# A nanobody against a cyanobacterial HEPN domain protein

A phenylalanine ends the chain of the target, a HEPN domain-containing protein from Cyanobacteriota. It follows a helix that mixes aromatic and charged side chains, and the starting nanobody is modelled against this stretch and a neighbouring loop. Every structure and every effect on binding described here is computed by a predictive model, and none is measured.

Target sequence: MNCQQQNLMSKATESLEAAKLLRDNQYFDYSVSRAYYTMFYLAEAFLEGEAKTFSSHTAVISAFGRDFAKLGKVPREFHRFLIDAQSLRQTGDYGKFQAISAYQANQQIENATKFLTFARDYFKEF

Starting nanobody: QVQLVESGGGLVQAGGSLRLSCAASGRTSSIKTMGWFRQAPGKERDIVAAIFRKTGATYYADSVKGRFTISRDNAKNTVYLQMNSLKPEDTAVYYCNANKFFFSPSDDGISWGQGTQVTVSS

The predicted pose of the binder on its target:
């Protein structure tokens, strides 16, 4: 891993710890936002190995799907996790107060944990 | 070319166990990942489990996690799938795969085995 990939992996790790803390304190909207950013930073870490720059969250998510998930370089589920997390973050950001449940926050933390564990193993192998 | 030979399939009662083997031979130096897919009738081939050749890190589909264990013997270029607590929904043809990436169901010039039938009766 290069220095930027290491930085992105550290950001992902810290974001997941923040998501758990926020969930434990019943800030579910903020928790799912941090879980989304966990997975977003992981996607950027994969894409950083290809020396590409992106102008938006949508561009990152699309490129991760096209260049990694579709080609079988990572499990397809992680692209789905990222799409679902982005949608849920937008609901939390723009929806009614307390639009996000404890169940949804827990699910996003589980998804982000699976993705982070895979990414750590991936970068040790490749 | 990489050749893959699977063994260990068969008929087993629900709750039972089977152990699948897959031995790789030929030009194995490019293999990064080995593992198993399965295909039930009328369904697409789905990943079951994978193991990284260098680190030994594993990946499992959610439907088999905690019941199946993938392992390896790098000296023999062989991977194993220990399948415990088998359920009727595990009934499928199990295909060994060797790949230069994590996994791809598409034909990319590494190899697939011929498949071994696993049938779990109630």
């Amino acid at each position: 891993m290069n220095c930027q990939q290491q930085n992105l992996m550290s950001k992902a790790t810290e974001s997941l710890e923040a998501a758990k803390l926020l969930r434990d304190n019943q800030y579910f909207d903020y928790s799912v936002s941090r879980a989304y950013y966990t997975m977003f930073y992981l996607a950027e870490a994969f894409l950083e190995g290809e020396a590409k720059t992106f102008s938006s969250h949508t561009a990152v998510i699309s490129a991760f799907g096209r260049d990694f998930a579709k080609l079988g370089k990572v499990p397809r589920e992680f692209h789905r996790f990222l799409i679902d997390a982005q949608s849920l973050r937008q609901t939390g950001d723009y929806g009614k107060f307390q639009a996000i449940s404890a169940y949804q926050a827990n699910q996003q933390i589980e998804n982000a944990t699976k993705f982070l564990t895979f990414a750590r193993d991936y970068f040790k192998e490749f | 070319q990489v050749q893959l030979v699977e063994s260990g399939g068969g008929l087993v009662q629900a709750g039972g166990s089977l152990r699948l083997s897959c031995a790789a031979s030929g030009r194995t130096s490019s293999i990064k990942t080995m593992g198993w897919f399965r295909q039930a009738p009328g369904k697409e081939r789905d990943i079951v489990a994978a193991i990284f050749r260098k680190t030994g890190a594993t990946y499992y589909a959610d439907s088999v996690k905690g019941r199946f264990t993938i392992s390896r013997d790098n000296a023999k270029n062989t991977v194993y799938l220990q399948m415990n607590s088998l359920k009727p929904e595990d009934t499928a043809v199990y295909y060994c795969n060797a790949n230069k990436f994590f996994f791809s169901p598409s034909d990319d010039g590494i190899s697939w085995g011929q498949g071994t039938q696993v049938t779990v009766s109630s």

Residues are numbered sequentially along each chain, without an antibody numbering scheme. Each variant is built on the current lead, the best design up to that point, and compared with it.

## 1. T55G

Thr55, in the binder's CDR2, rests against the target's Lys124 and hydrogen-bonds to Glu125 through both side chain and backbone. With glycine there, the variant scores far below the starting design, and the model cannot place it reliably. Glycine removes the hydroxyl and loosens the backbone, either of which could weaken the loop's hold on the helix end.

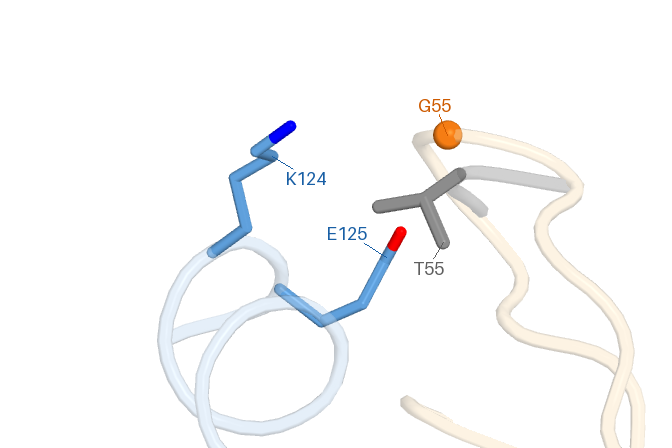
T55G beside the target's Lys124 and Glu125, with the old side chain in gray, the new one in orange and target residues in blue. In every panel, a dashed line is a polar contact in that particular model; the text follows the consensus of the predictions, so the two can differ.

## 2. F52N

The binder's Phe52, also in CDR2, lies across the target's Phe118, Asp121, Tyr122 and Glu125. Asparagine in its place scores far below the starting design and yields no trustworthy complex. A small polar amide probably cannot cover the helix face as the ring does.

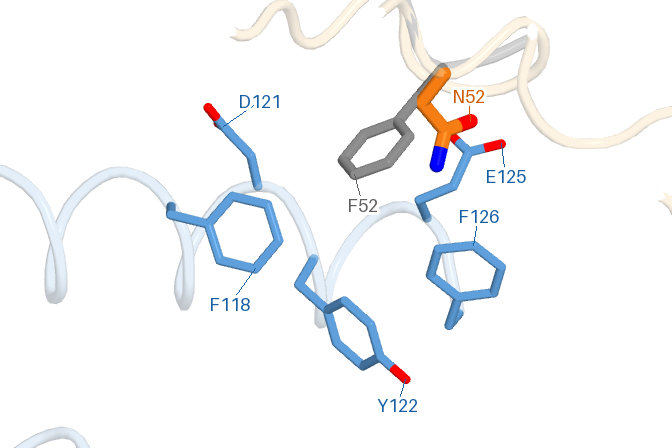
F52N, laid onto the earlier design's pose, with the target's Phe118, Asp121, Tyr122, Glu125 and Phe126.

## 3. T33R and T55S

Thr33, in the binder's CDR1, has no lasting contact with the target, while Thr55 engages the target's Lys124 and Glu125. The double mutant scores above the starting design and becomes the current lead.

Arg33 hydrogen-bonds to the backbone of the target's Gly72 and Lys73, while Ser55 retains only the backbone bond to Glu125. Elsewhere, the binder's Lys32 shifts from Phe126 to Glu125, Asp46 meets Arg76, and Phe103 meets Tyr122. Arginine's reach and hydrogen-bond donors suit an exposed loop backbone, a plausible source of the gain, though neither mutation is tested alone.

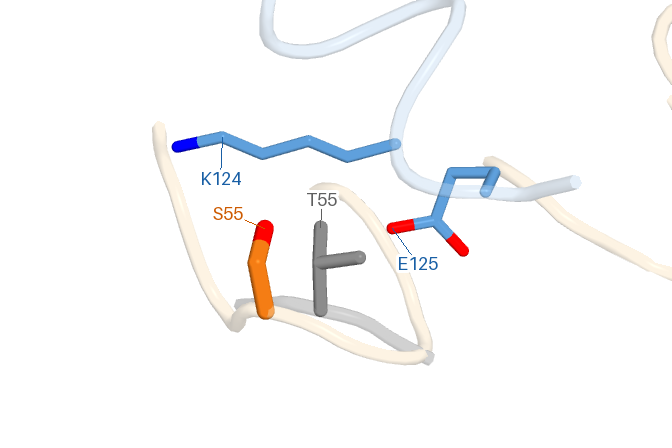
T55S with the target's Lys124 and Glu125.

## 4. R53Q and I110F

The binder's Arg53, in CDR2, only grazes the target's Glu125, and Ile110, in CDR3, sits against Leu71 and Lys73. Together the mutations score far below the current lead, leaving the binding mode uncertain. Lost positive charge near Glu125 or a ring too bulky for the target loop could each be responsible.

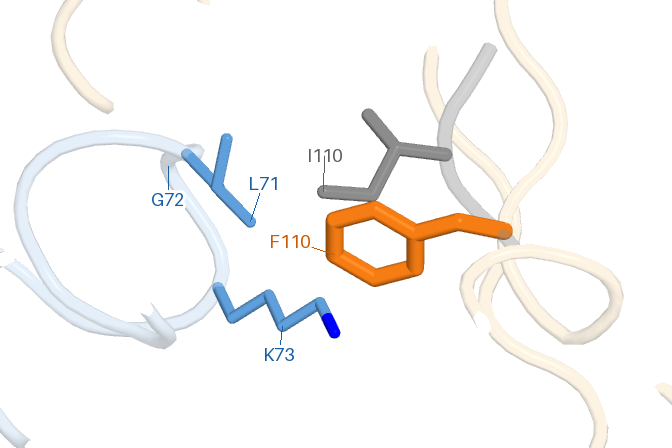
I110F with the target's Leu71, Gly72 and Lys73.

## 5. P105F and S106Q

In the binder's CDR3, Pro105 leans on the target's Glu50 and Ser106 brushes Lys73. This variant scores far below the current lead, with no dependable placement. Proline restricts the backbone, so losing it may disturb the loop's shape, but the glutamine could also contribute.

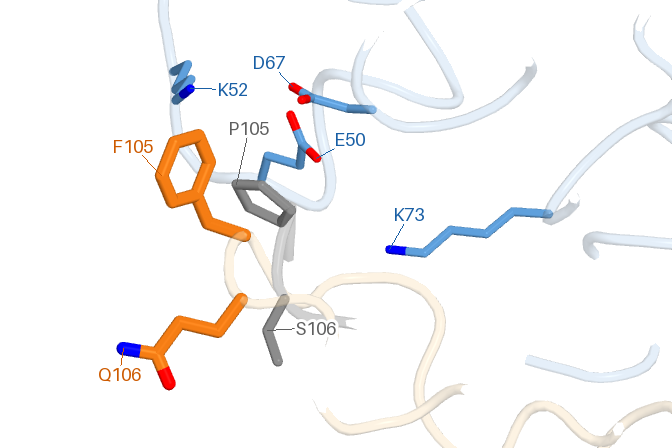
P105F and S106Q with the target's Glu50, Lys52, Asp67 and Lys73.

## 6. F52D

Aspartate replaces the binder's Phe52, the ring covering the target's Phe118, Asp121, Tyr122 and Glu125. The result scores far below the current lead, and the model settles on no convincing complex. As with asparagine, the likely cost is lost nonpolar surface, here compounded by a negative charge near Asp121 and Glu125.

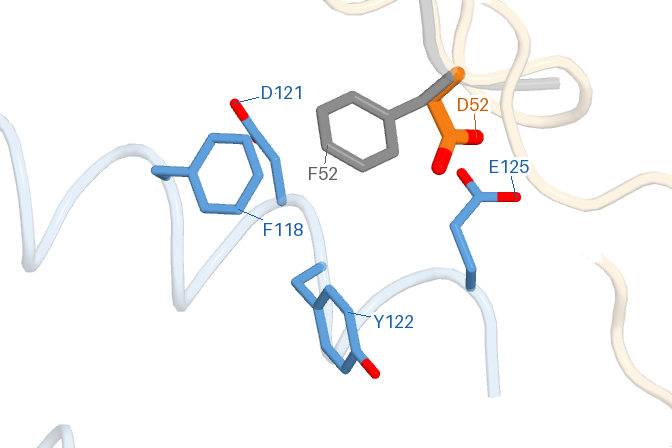
F52D, laid onto the earlier design's pose, with the target's Phe118, Asp121, Tyr122 and Glu125.

## 7. R53E

This mutation reverses the charge of the binder's Arg53, which has only glancing contact with the target's Glu125. It scores far below the current lead and cannot be positioned with confidence. So light a contact does not explain the drop. Repulsion from the acidic helix end is one possibility, and a role for arginine in shaping CDR2 is another.

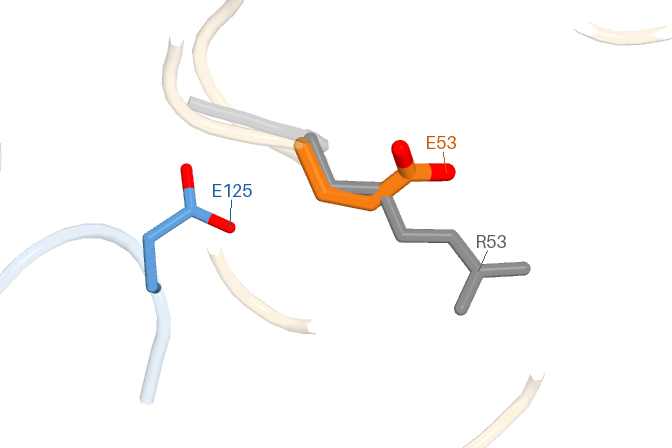
R53E, laid onto the earlier design's pose, with the target's Glu125.

## 8. F101L

Phe101, in the binder's CDR3, makes no consistent contact with the target. With leucine, the variant scores far above the current lead and takes its place.

Leu101 nestles against the target's Tyr122, Glu125 and Phe126, and its backbone hydrogen-bonds to Tyr122. The binder's Ser104 gives up a backbone bond to Lys73. Smaller and more pliable than a ring, leucine probably lets CDR3 settle closer to the target's C-terminus.

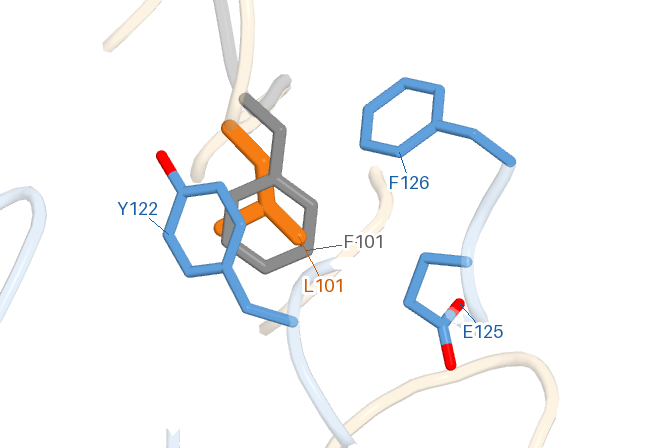
F101L with the target's Tyr122, Glu125 and Phe126.

## 9. N99L and D107G

Both positions lie in the binder's CDR3, where Asn99 skims the target's Gly72 and Lys73 and Asp107 stays clear of the target. The pair scores above the current lead and is carried forward.

Leu99 packs between the target's Lys73, Tyr122 and Phe126, while Gly107 remains out of contact. The binder's Phe102 gains a backbone bond to Tyr122 and Phe103 reaches Glu50, as Leu101 loses its close packing. Leucine suits aromatic rings and the hydrocarbon stem of lysine, but glycine may also help the loop rearrange, so the credit cannot be assigned.

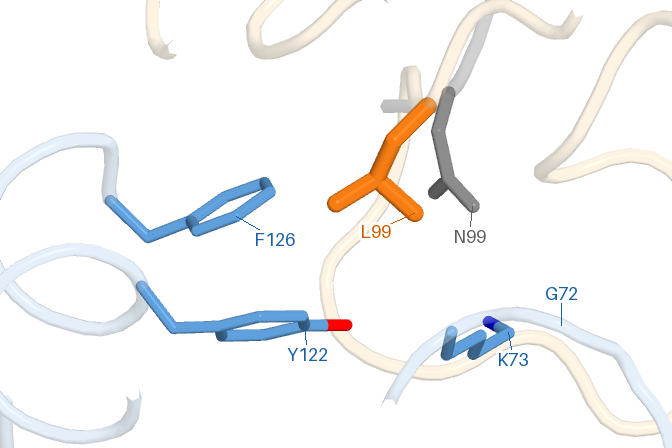
N99L with the target's Gly72, Lys73, Tyr122 and Phe126.

## 10. F52N and S55H

The binder's Phe52 still spans the target's helix from Phe118 to Glu125, and Ser55 now lightly touches Asp121 and Glu125. Changing both gives a variant that scores far below the current lead and has no reliable pose. F52N alone had a similar effect earlier, so losing the ring may be explanation enough, and little is learned about histidine.

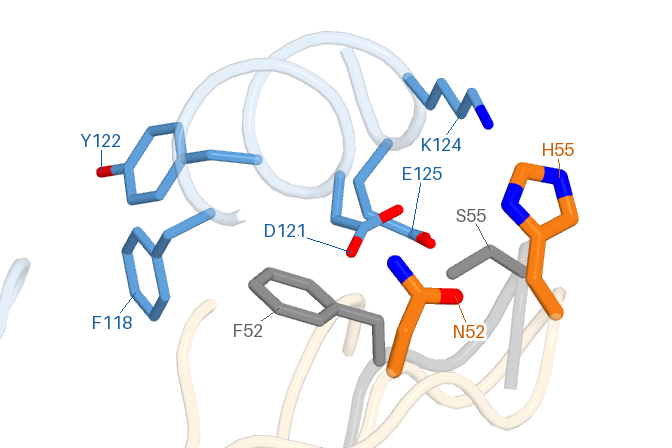
F52N and S55H, laid onto the earlier design's pose, with the target's Phe118, Asp121, Tyr122, Lys124 and Glu125.

## 11. R53K and L101F

The binder's Arg53 lies at the edge of the target's Glu125, and Leu101 makes faint contact with Lys73, Tyr122 and Phe126. This combination scores below the current lead.

Lys53 grazes Glu125 as arginine did, and Phe101 only brushes Phe126. The binder's Lys32, Phe102 and Phe103 lose contact with Glu125, Phe46 and Glu50, respectively, while Ser104 regains its backbone bond to Lys73. Given variant 8, the restored ring is the likelier cause, although R53K is not isolated.

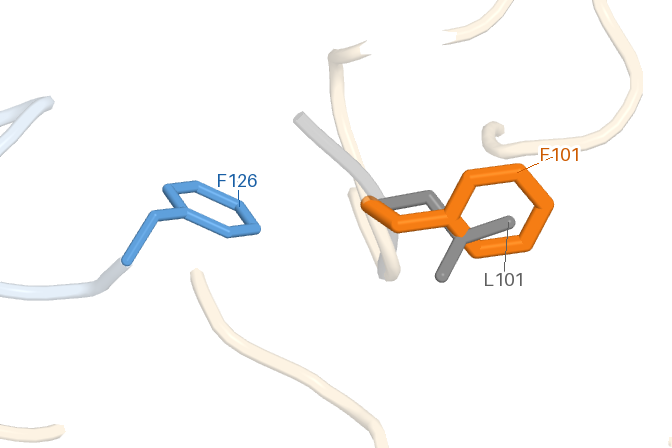
L101F with the target's Phe126.

## 12. K32M

Lys32, in the binder's CDR1, lies along the target's Glu125 and Phe126. Methionine, similar in length but uncharged, scores below the current lead.

Met32 keeps those contacts and adds Tyr122, and the binder's Leu101 closes on Glu125 and Phe126. However, Leu99 loses Phe126, and Phe102 loses the target's Phe46 and Phe68. The local gain seems to come at the expense of CDR3 packing, and lysine's charge may also suit the acidic chain end.

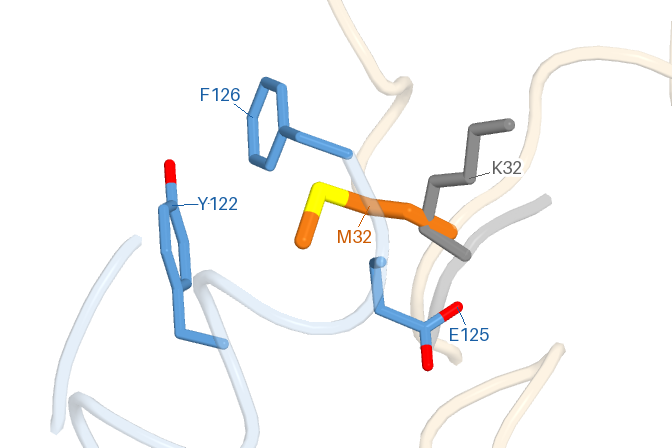
K32M with the target's Tyr122, Glu125 and Phe126.

## 13. Y59F and S104E

The binder's Tyr59, in CDR2, contacts the target's Pro75, Lys114 and Phe118 and hydrogen-bonds to Glu77, while Ser104 in CDR3 just reaches Lys73. The variant scores far below the current lead.

Phe59 keeps Pro75 and Phe118 but loses Lys114 and the bond to Glu77. Glu104 bonds to Lys73 through its backbone, with no salt bridge seen. The missing tyrosine hydroxyl is a plausible cause, though the new negative charge in CDR3 may share the blame.

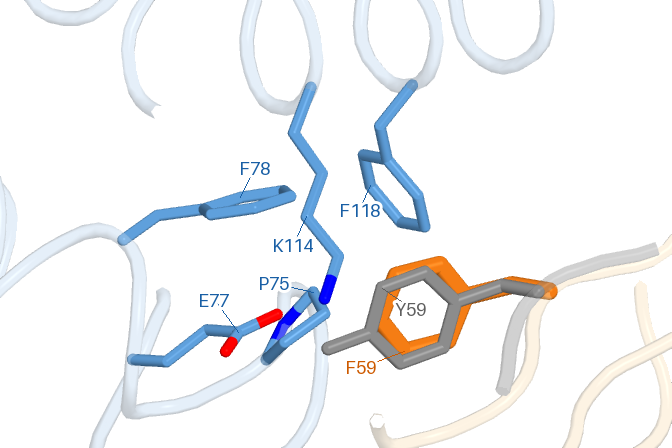
Y59F with the target's Pro75, Glu77, Phe78, Lys114 and Phe118.

## 14. S104T

This mutation adds a methyl group to the binder's Ser104, on the fringe of the target's Lys73. It scores below the current lead.

Thr104 hydrogen-bonds to Lys73, but the binder's Phe102 loses its backbone bond to Tyr122 and Phe103 leaves Glu50. The branched side chain appears to shift CDR3, trading better-placed contacts for the new bond.

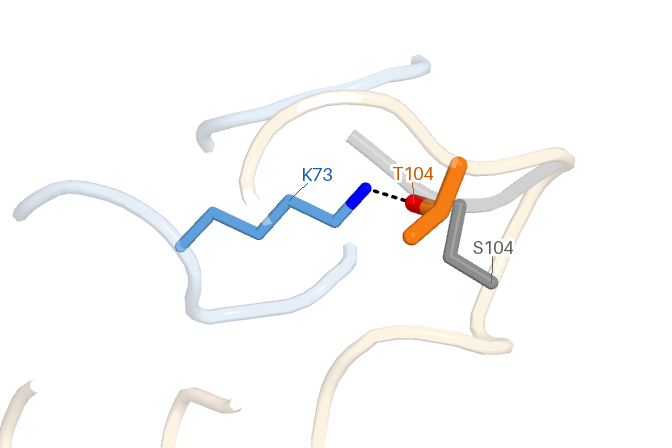
S104T with the target's Lys73.

## 15. S55G and L101V

The binder's Ser55 brushes the target's Asp121 and Glu125, and Leu101 brushes Lys73, Tyr122 and Phe126. With both shortened, the design scores far below the current lead.

Neither Gly55 nor Val101 keeps a steady contact, although the binder's Lys54 gains a hydrogen bond to the backbone of the target's Lys124. Glycine at 55 was already costly in variant 1, and valine may be too short, but their effects cannot be separated here.

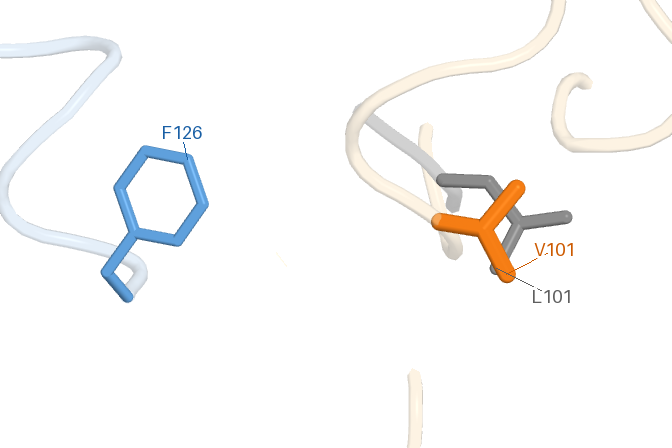
L101V with the target's Phe126.

## 16. L101K

Lysine replaces the binder's Leu101, which sits loosely beside the target's Lys73, Tyr122 and Phe126. The variant scores below the current lead.

Lys101 grazes only Lys73. The binder's Phe102 loses the target's Phe46 and Phe123, Lys32 loses Glu125, and the backbone bond from Ser104 to Lys73 returns. The resemblance to variant 11 suggests that leucine matters mainly by helping to position its neighbours.

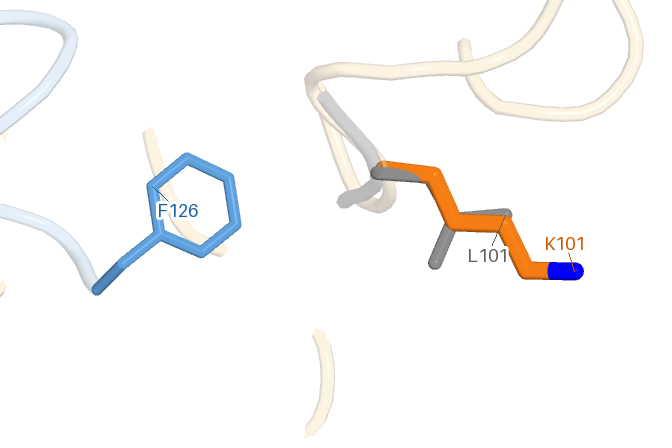
L101K with the target's Phe126.

## The final design

The best design is variant 9, carrying T33R, T55S, N99L, F101L and D107G. It scores far above the starting nanobody, and its interface is predicted with confidence.

Final sequence: QVQLVESGGGLVQAGGSLRLSCAASGRTSSIKRMGWFRQAPGKERDIVAAIFRKSGATYYADSVKGRFTISRDNAKNTVYLQMNSLKPEDTAVYYCNALKLFFSPSGDGISWGQGTQVTVSS

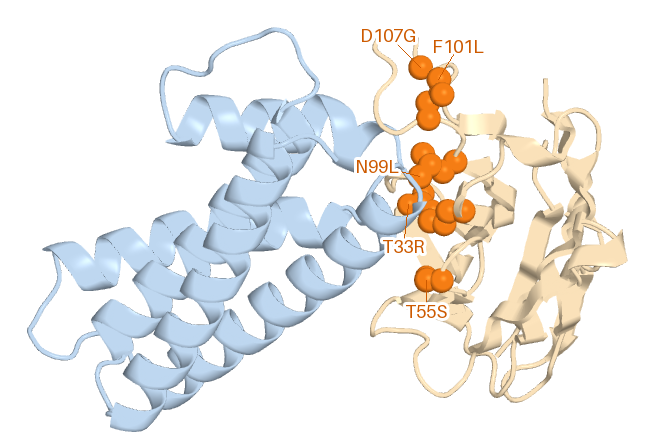
The final complex, with the target in pale blue, the binder in pale orange and side chains that differ from the start as orange spheres.

## What this target wants from a binder

The predictions favor nonpolar cover for the target's aromatic residues. The binder's Phe52 lies over Phe118 and Tyr122, and Leu99 joins Tyr122 and Phe126 to Lys73. Phe102, never mutated, contacts the target's Phe46, Phe68, Tyr122, Phe123 and Phe126, with Phe103 alongside on Glu50 and Phe68. Leucine is the preferred residue among those tried at binder position 101, apparently because it supports this arrangement.

Around that core, the favored binder has Arg33 reaching the target's loop backbone, Tyr59 bonding to Glu77, and Lys32 and Arg53 near Glu125. It keeps a small hydroxyl side chain at 55, serine at 104, proline at 105 and isoleucine at 110. The evidence for Arg33, Tyr59, Pro105 and Ile110 comes only from paired mutations. Framework contacts, including salt bridges from the binder's Glu44 and Asp62 to the target's Arg76 and Lys114, remain untested.

The predictions disfavor small polar residues at binder position 52, an acid at 53 and glycine at 55. They also weigh against mutations that gain a local contact while disturbing the way Phe102 and its neighbours meet the target.